Design review of an antibody Fv against sulfurtransferase TusA

Target, TusA: MTENQDTVLDVTGLTCPLPVLRAQKRLRELSPGVILRVLATDPIAAIDFPHFCHESGHELLESTKEDKILIFRIKCRSEKI

Starting Fv, with VH and VL each numbered sequentially: VH: QVQLVQSGAEVKKPGSSVKVSCKASGGNFKNFLISWVRQAPGQGLEWMGWIIPINSDTNYAQKFQGRVIITADESSNTAYMELNSLKSEDTAVYYCAKVGSYYLLLSLGSGTHALYIWGQGTMVTVSS VL: DIVLTQTPLSLPVSLGDQASISCRSSQSLVDGDGYSILHWYLQKPGQSPKLLIYKTSNRASGVPDRFSGSGSGTDFTLKISRVEAEDLGVYFCSQTDSSPRETFGAGTKLELK

Folding the sequences together gives this model.
């Protein structure tokens, strides 16, 4: 159910800082409360996305790894900074 | 500020193992990427591997695969590098180092893959 | 798999000289899209290495503007506009690939004539 409702961003094959920069750009386009599902392969994304969410105010709902794919679910914040 | 303090010098016999510690202070240790690099006397730098403590992900250089084990203990903010089956050519200074801050890198990617903060080094001498 | 070749291996200078150190990669290094990134470190005698330049041309915090990095593809250069005593030591180029794995050049010793 939740997977079918997520907006997907595929940043596999990209390395820091591109996954976070692409996620930041995409989140600016989304309405508050929309969930962005990010797929990444750079191991550093496991560090970058929690930091990005903390700094930006977007809510990190999930951070998981399946094989070599890192998966982040990020809820778009309702408040501009 | 983030600092990395390593364990003291060791003298080892061939065939034995060594475990070097790297204690972090400052910052949030589980969010680090800690890399291990060694330097034989009079020689250049040689990357051994890294660990990301938050998910225990590791990557080892092919030369050391099967002989090196890199671990982290979040409760003590300490990373460890264990090298097994020591030989005389393993005599070197062993460094731990942290990849740069990700907060500063969102717009430019600066320092993300660079080794920004280094420990003081641990001399390991392997001799019979 | 990537080999970094530094030249020269030893660079004798007088204080105040301009110095130039070359790093050549066996494969093209491409910034920004999942390809390798080149960095420079200085190791002074008896000390740990310290980051000087990251991502080809960006100075690390506290590094004087007399240090500059440049290059693209396979050829990279570190320049020191006026060498000071504190600049003496061994300079290493390094690259980080998408894994990220690191490789280092053999080093260039900057020393007084």
């Amino acid at each position: 159910m939740t997977e079918n409702q997520d907006t997907v961003l595929d940043v596999t094959g990209l390395t820091c800082p591109l996954p976070v920069l692409r996620a930041q750009k995409r989140l600016r386009e989304l309405s508050p409360g929309v969930i962005l599902r990010v797929l990444a392969t750079d191991p550093i994304a496991a560090i970058d996305f929690p930091h990005f969410c903390h700094e930006s105010g977007h809510e990190l709902l999930e951070s998981t790894k399946e094989d070599k794919i890192l998966i982040f679910r990020i809820k778009c914040r309702s408040e501009k900074i | 500020q983030v600092q990395l303090v390593q364990s003291g010098a060791e003298v080892k016999k061939p065939g034995s193992s060594v475990k070097v510690s790297c204690k972090a202070s400052g910052g949030n240790f589980k969010n680090f990427l800690i890399s291990w690099v060694r330097q034989a006397p009079g020689q250049g730098l040689e990357w051994m591997g890294w660990i990301i403590p938050i998910n225990s992900d590791t990557n080892y250089a092919q030369k050391f695969q099967g002989r090196v084990i890199i671990t982290a203990d979040e409760s003590s903010n300490t990373a460890y590098m264990e090298l097994n089956s020591l030989k005389s050519e393993d005599t070197a200074v062993y460094y731990c180092a942290k990849v740069g801050s990700y907060y500063l890198l969102l717009s430019l990617g600066s320092g993300t893959h660079a080794l920004y903060i280094w420990g003081q080094g641990t001399m390991v001498t392997v001799s019979s | 798999d990537i080999v970094l070749t530094q030249t020269p291996l030893s660079l004798p200078v007088s204080l105040g000289d301009q110095a130039s150190i070359s790093c050549r990669s066996s494969q093209s290094l491409v910034d920004g899209d999942g390809y390798s990134i080149l960095h420079w470190y200085l190791q002074k005698p008896g000390q740990s290495p310290k980051l000087l330049i990251y991502k080809t041309s960006n100075r690390a915090s506290g590094v004087p503007d007399r240090f500059s990095g440049s290059g693209s593809g396979t050829d990279f250069t570190l320049k020191i506009s006026r060498v000071e005593a504190e600049d003496l030591g061994v300079y290493f180029c390094s690259q980080t690939d998408s894994s990220p794995r690191e490789t280092f050049g053999a080093g260039t010793k900057l020393e007084l004539k």

All structures and changes in binding described here come from computational prediction, and none has been measured.

Design 1 makes the replacement VH W50A in CDR-H2 of the starting Fv, and it scores below that parent. Trp50 rests against the target's Pro43, and with alanine there is no reliable pose. An aromatic face is a good partner for a proline ring, and a methyl group is probably too small to stand in for it.

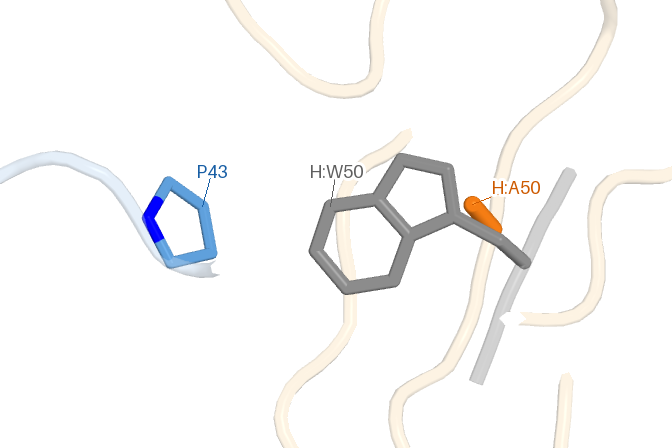
VH W50A near Pro43, with the old side chain in gray, the new one in orange and target residues in blue. In every panel, a dashed line is a polar contact in that particular model; the text counts only contacts that most of the models share.

Design 2 combines VH N31R, P53L and Y102E with VL P100N, and scores level with the parent. The pose moves. VH Arg31 gives up the asparagine's hydrogen bond to target His51 but lies against His51 and Ile47. VH Glu102 loses the tyrosine's contacts with target Cys16 and Asp48, and VL Asn100 keeps target Pro43 but loses Ile44. VH position 53 has no lasting contact either way. Gains and losses may cancel, and the starting Fv remains the parent.

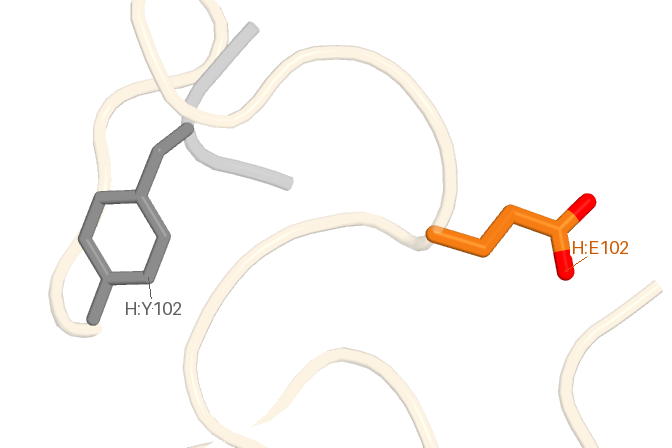
VH Y102E, with the old binder laid onto the new pose and no target residue close enough to draw.

Design 3 pairs VH N31R with VL D33N and I37F, and is predicted to improve binding. VH Arg31 only grazes target Ile47, Pro50 and His51, without the earlier hydrogen bond. In CDR-L1, Asn33 sits against target Leu18 as the aspartate did, and Phe37 brushes Thr15, where isoleucine made no stable contact. VH Leu108 also gains a contact with target Leu21. A neutral amide may suit the neighborhood of a leucine better than a charge does, but no single replacement can be credited. This becomes the parent.

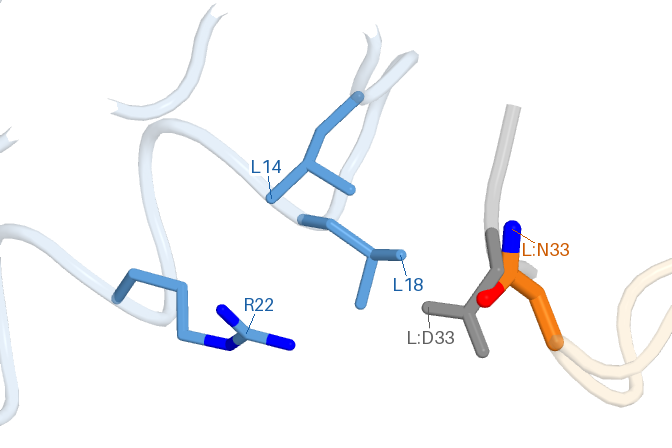
VL D33N with target Leu14, Leu18 and Arg22.

Design 4 introduces VH N55G and L105V, and the predicted effect is strongly negative. In the parent, Asn55 of CDR-H2 lightly touches target Ala46 and Leu70, while Leu105 of CDR-H3 lies against Glu55 and Ser56. The variant has no dependable pose. Glycine adds flexibility and valine shortens the reach and branches close to the backbone, so either could disturb its loop.

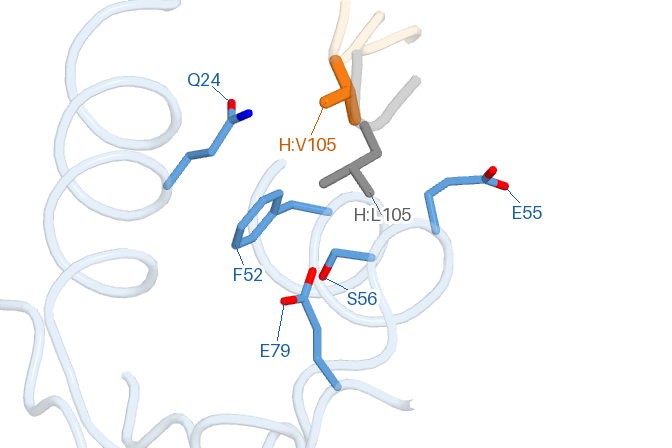
VH L105V with target Gln24, Phe52, Glu55, Ser56 and Glu79.

With VH I54F alone, design 5 scores far below the parent. Ile54 in CDR-H2 fits against Ala46 on a target helix, and with phenylalanine the complex cannot be placed with confidence. Both side chains are hydrophobic, so shape is the likely problem: a broad, rigid ring may not fit where the smaller aliphatic group does.

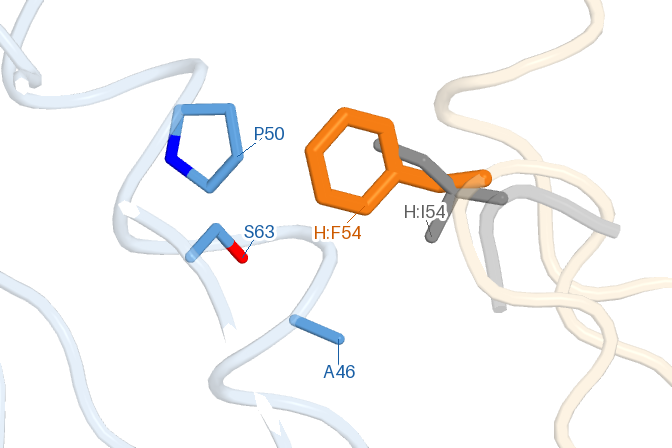
VH I54F with target Ala46, Pro50 and Ser63.

Design 6 carries VH K30R, Y103R and L104A plus VL S98G, and the modelled interaction gets weaker. VH Arg103 trades the tyrosine's contact with target Val20 for a salt bridge to Glu55, and VH Tyr102 picks up Val20 and Phe52. VH Ala104 loses a faint contact with Glu55, VL Gly98 no longer skims target Pro43, and VH position 30 stays unengaged. The contacts do not identify the cause, but a new salt bridge is evidently no guarantee of a predicted gain.

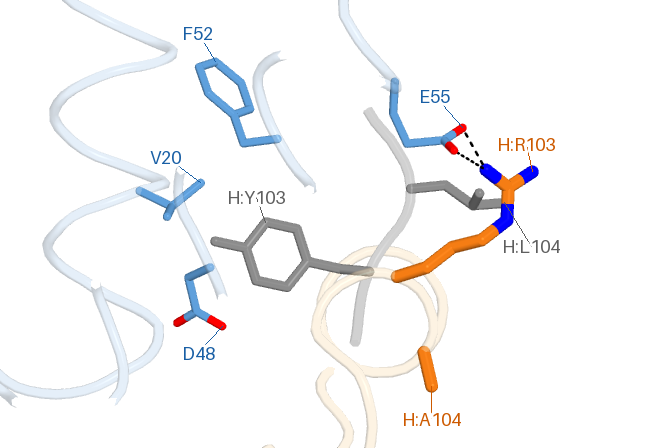
VH Y103R and L104A with target Val20, Asp48, Phe52 and Glu55.

Design 7 tests VH H113R in CDR-H3, and the predicted effect is positive. His113 has no consistent contact in the parent, whereas arginine reaches target Ile44. VH Arg31 also settles against target Pro50. Arginine's long aliphatic stem can cover a hydrophobic side chain while its charged tip stays exposed, which plausibly explains the gain. The credit belongs to this one replacement, and it is carried forward.

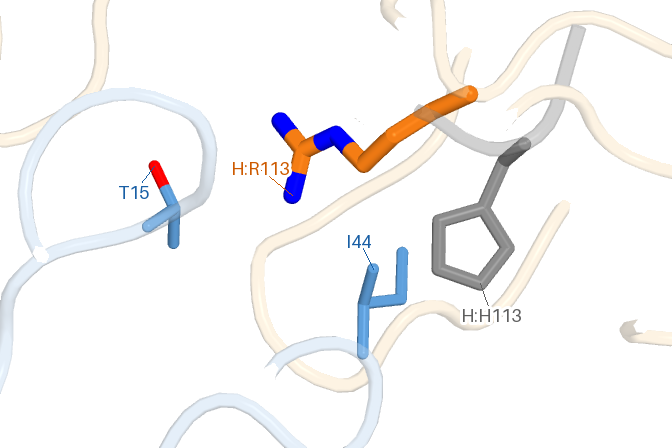
VH H113R with target Thr15 and Ile44.

Design 8 brings together VH Y102E and L104A with VL N33D and P100L, and predicted binding is essentially unchanged. The parent's VL Asn33 hydrogen bonds to target Thr15, including its backbone, and rests on Leu18. Aspartate, which lacks the amide's donor group, loses those bonds and only skims Pro17 and Leu18. VL Leu100, however, covers target Pro43 as well as Ile44. VH Glu102 drops only light contacts, and VH position 104 has none to lose. Wider hydrophobic coverage may offset the lost bonds, though contacts shift elsewhere too. Design 7 stays the parent.

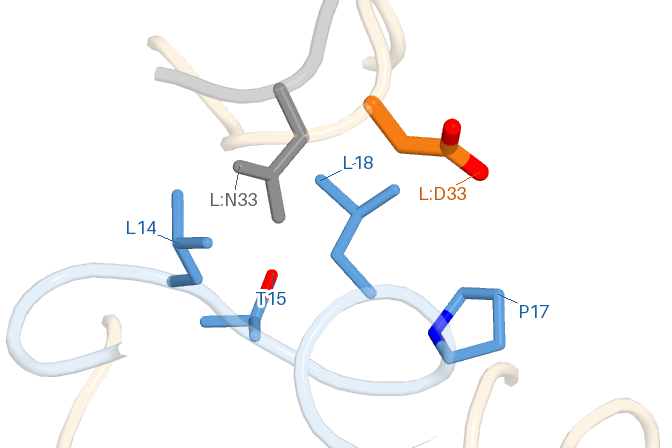
VL N33D with target Leu14, Thr15, Pro17 and Leu18.

Design 9, with VH S101V and VL F37I, scores about the same as the parent. VH Val101 meets target Ile44 and Ile47, which serine did not engage, while VL Ile37 loses a slight touch on Cys16. Meanwhile VH Arg113 comes off Ile44 and VL Tyr35 off target Pro17. The valine may simply take over surface that the arginine already covered. Neither replacement is kept.

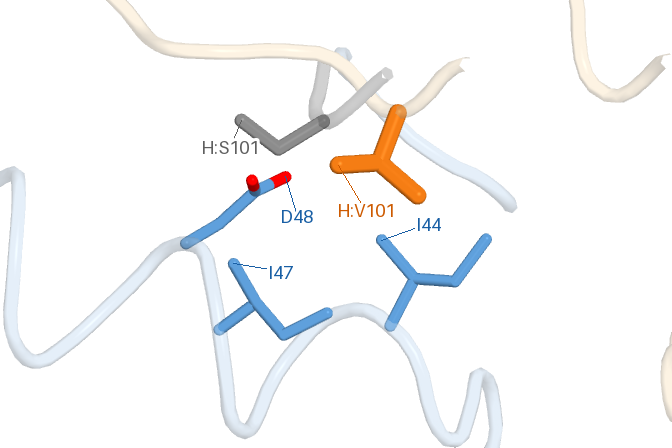
VH S101V with target Ile44, Ile47 and Asp48.

The replacements in design 10 are VH N55L, D57S and Y102F, and together they are predicted to impair binding severely. No credible pose emerges. In the parent, Asp57 forms a salt bridge with Lys65 on a target strand, while Asn55 and Tyr102 make only glancing contacts. Serine cannot supply that charge, which makes D57S a natural suspect. Yet this is also the second large predicted loss involving Asn55, and the two explanations cannot be separated.

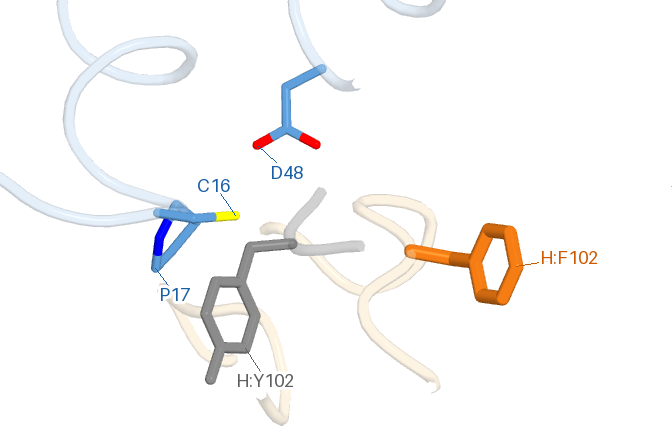
VH Y102F, with the variant laid onto the earlier design's pose, near target Cys16, Pro17 and Asp48.

Design 11 joins VH L33E and S101G to VL N33D and S98M, and the modelled interaction becomes much weaker. Its pose is unresolved. The parent's VH Leu33 lies against target Ile44, so glutamate would press a charge onto a hydrophobic surface. VL N33D threatens the bonds to target Thr15, but was tolerated within design 8. Glycine could loosen CDR-H3, and methionine adds bulk where VL Ser98 skims target Thr15, Asp42 and Pro43. L33E is a plausible cause, though unproven.

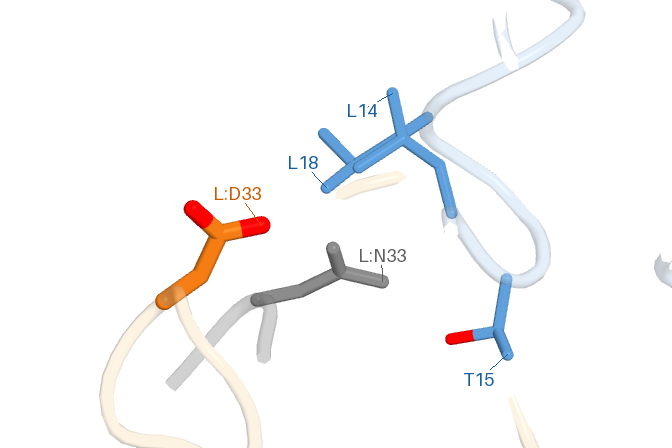
VL N33D, with the variant laid onto the earlier design's pose, near target Leu14, Thr15 and Leu18.

Design 12 applies VL Y35N and P100V, and scores above the parent. Asn35 gives up the tyrosine's contact with target Pro17, and Val100 in CDR-L3 sits on Ile44 as proline did. VH Asp57 gains close contact with target Lys65, but VH Arg31 leaves Pro50 and VL Asn33 loses its hydrogen bonds to Thr15. These contacts do not readily explain the gain, although valine may fit Ile44 better or free the loop backbone. Both replacements enter the parent.

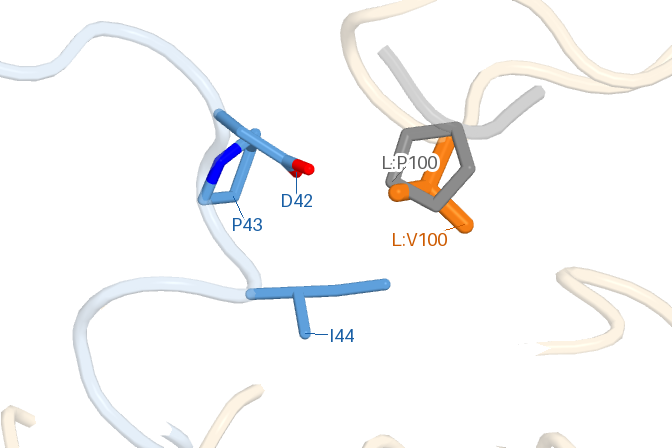
VL P100V with target Asp42, Pro43 and Ile44.

Design 13 makes VL S98I, with no clear change in predicted binding. Serine lightly touches target Thr15, Asp42 and Pro43, whereas isoleucine presses against the loop residues Gly13 and Thr15. VL Phe37 also closes on Thr15. This fairly polar loop seems to accept extra hydrophobic bulk without rewarding it, and the parent keeps serine.

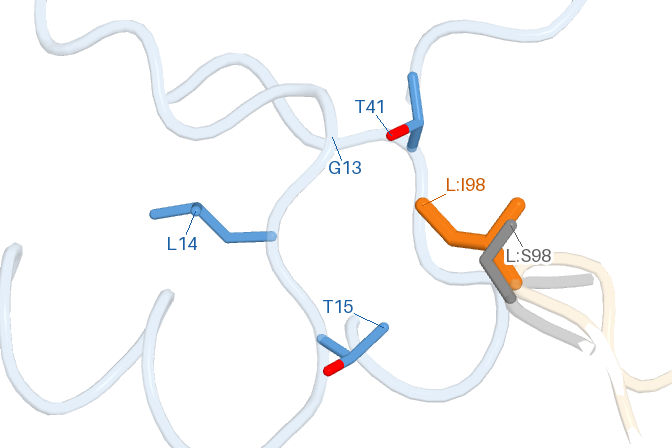
VL S98I with target Gly13, Leu14, Thr15 and Thr41.

For design 14, VH Y102A, the predicted effect is neutral. Tyr102 contacts target Ile44 in this parent, and alanine contacts Cys16 instead. Since the whole ring can go at no evident cost, it probably contributes little here despite its place at the interface. The replacement is not retained.

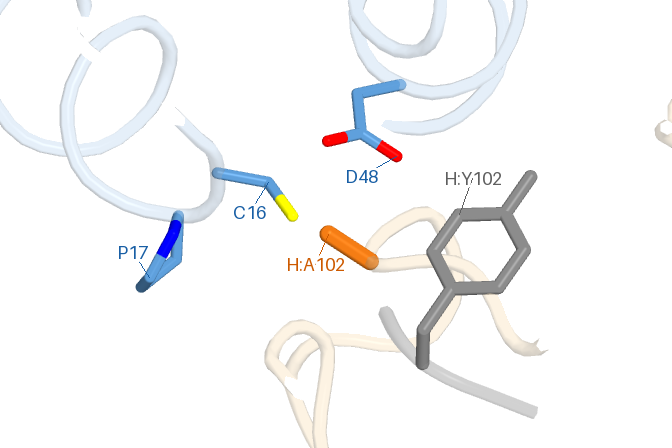
VH Y102A, with the old binder laid onto the new pose, near target Cys16, Pro17 and Asp48.

Design 15 takes VH Y103R by itself, and scores on a par with the parent. The tyrosine only brushes target His51, and arginine finds no lasting partner, so the Glu55 salt bridge of design 6 does not recur. This hints that the other replacements caused that design's loss, although the parent has changed since. Tyr103 stays.

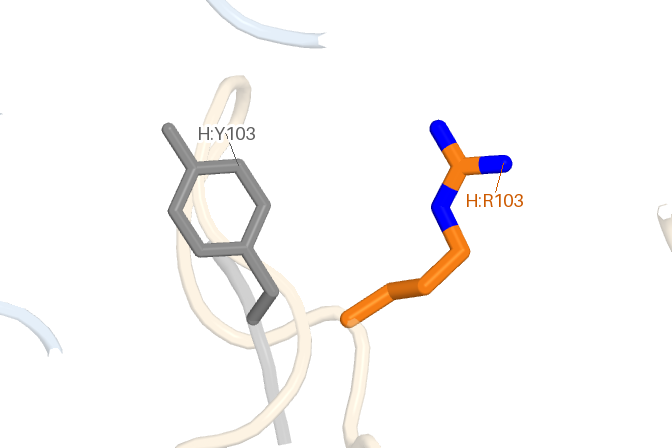
VH Y103R, with the old binder laid onto the new pose and no target residue near enough to show.

Design 16 combines VH R31K, V99L and Y102K with VL F37V, and the modelled interaction gets stronger. The pose shifts. VH Lys31 rests on target Ile47, in place of the arginine's hydrogen bond and packing with His51. VH Leu99 reaches target Ile44, where the shorter valine made no stable contact, and VH Lys102 leaves it. VL Val37 loses a light touch on target Thr15, while VL Asn33 regains its hydrogen bonds there. Better coverage of the isoleucines and the restored bonds may both help, but their shares are unknown. All four replacements are kept.

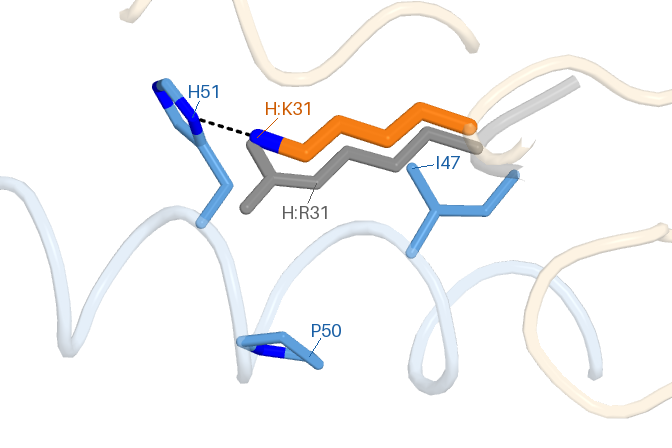
VH R31K with target Ile47, Pro50 and His51.

Design 16 is the best overall, scoring far above the start with a confidently predicted interface. It differs from the start by VH N31K, V99L, Y102K and H113R and VL D33N, Y35N, I37V and P100V.

Final Fv: VH: QVQLVQSGAEVKKPGSSVKVSCKASGGNFKKFLISWVRQAPGQGLEWMGWIIPINSDTNYAQKFQGRVIITADESSNTAYMELNSLKSEDTAVYYCAKLGSKYLLLSLGSGTRALYIWGQGTMVTVSS VL: DIVLTQTPLSLPVSLGDQASISCRSSQSLVDGNGNSVLHWYLQKPGQSPKLLIYKTSNRASGVPDRFSGSGSGTDFTLKISRVEAEDLGVYFCSQTDSSVRETFGAGTKLELK

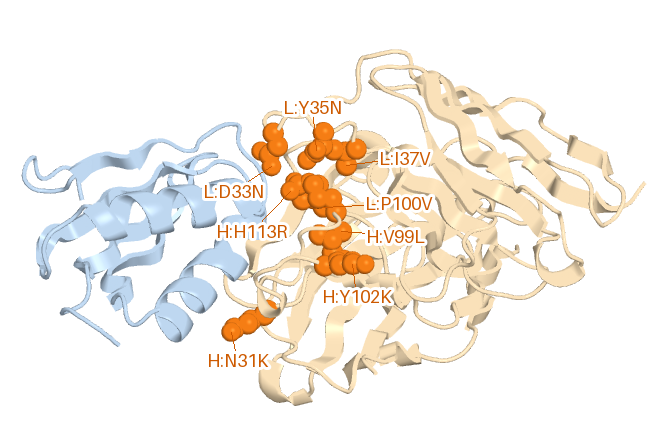
The final complex, with the target in pale blue, the binder in pale orange and the side chains that differ from the start as orange spheres.

The predictions favor a binder that covers the target's hydrophobic helical patch of Pro43, Ile44, Ala46, Ile47 and Pro50. Pro43 calls for the aromatic VH Trp50, supported by VH Ile52. Ile44 suits aliphatic groups at VH 99 and VL 100, along with VH Arg113, the only replacement shown to give a predicted gain alone. VH Ile54 fits Ala46 and Pro50, and VH Lys31 joins Ile52 over Ile47.

Around that patch, the final model places complementary polar groups: VH Asp57 pairs with target Lys65, VH Arg113 forms a salt bridge with Asp42, and VL Asp31 and Asn33 hydrogen bond to Thr15. The Asn33 bonds come and go among well-scoring designs, so they look dispensable. VH 102 and 103 and VL 98 appear tolerant, with little gained from the single replacements tried.

The clearest things to avoid are shrinking VH Trp50 to alanine and enlarging VH Ile54 to phenylalanine. Replacing VH Asn55, removing the charge of VH Asp57 and putting an acid at VH 33 beside target Ile44 also deserve caution, although their large predicted losses all come from combined replacements.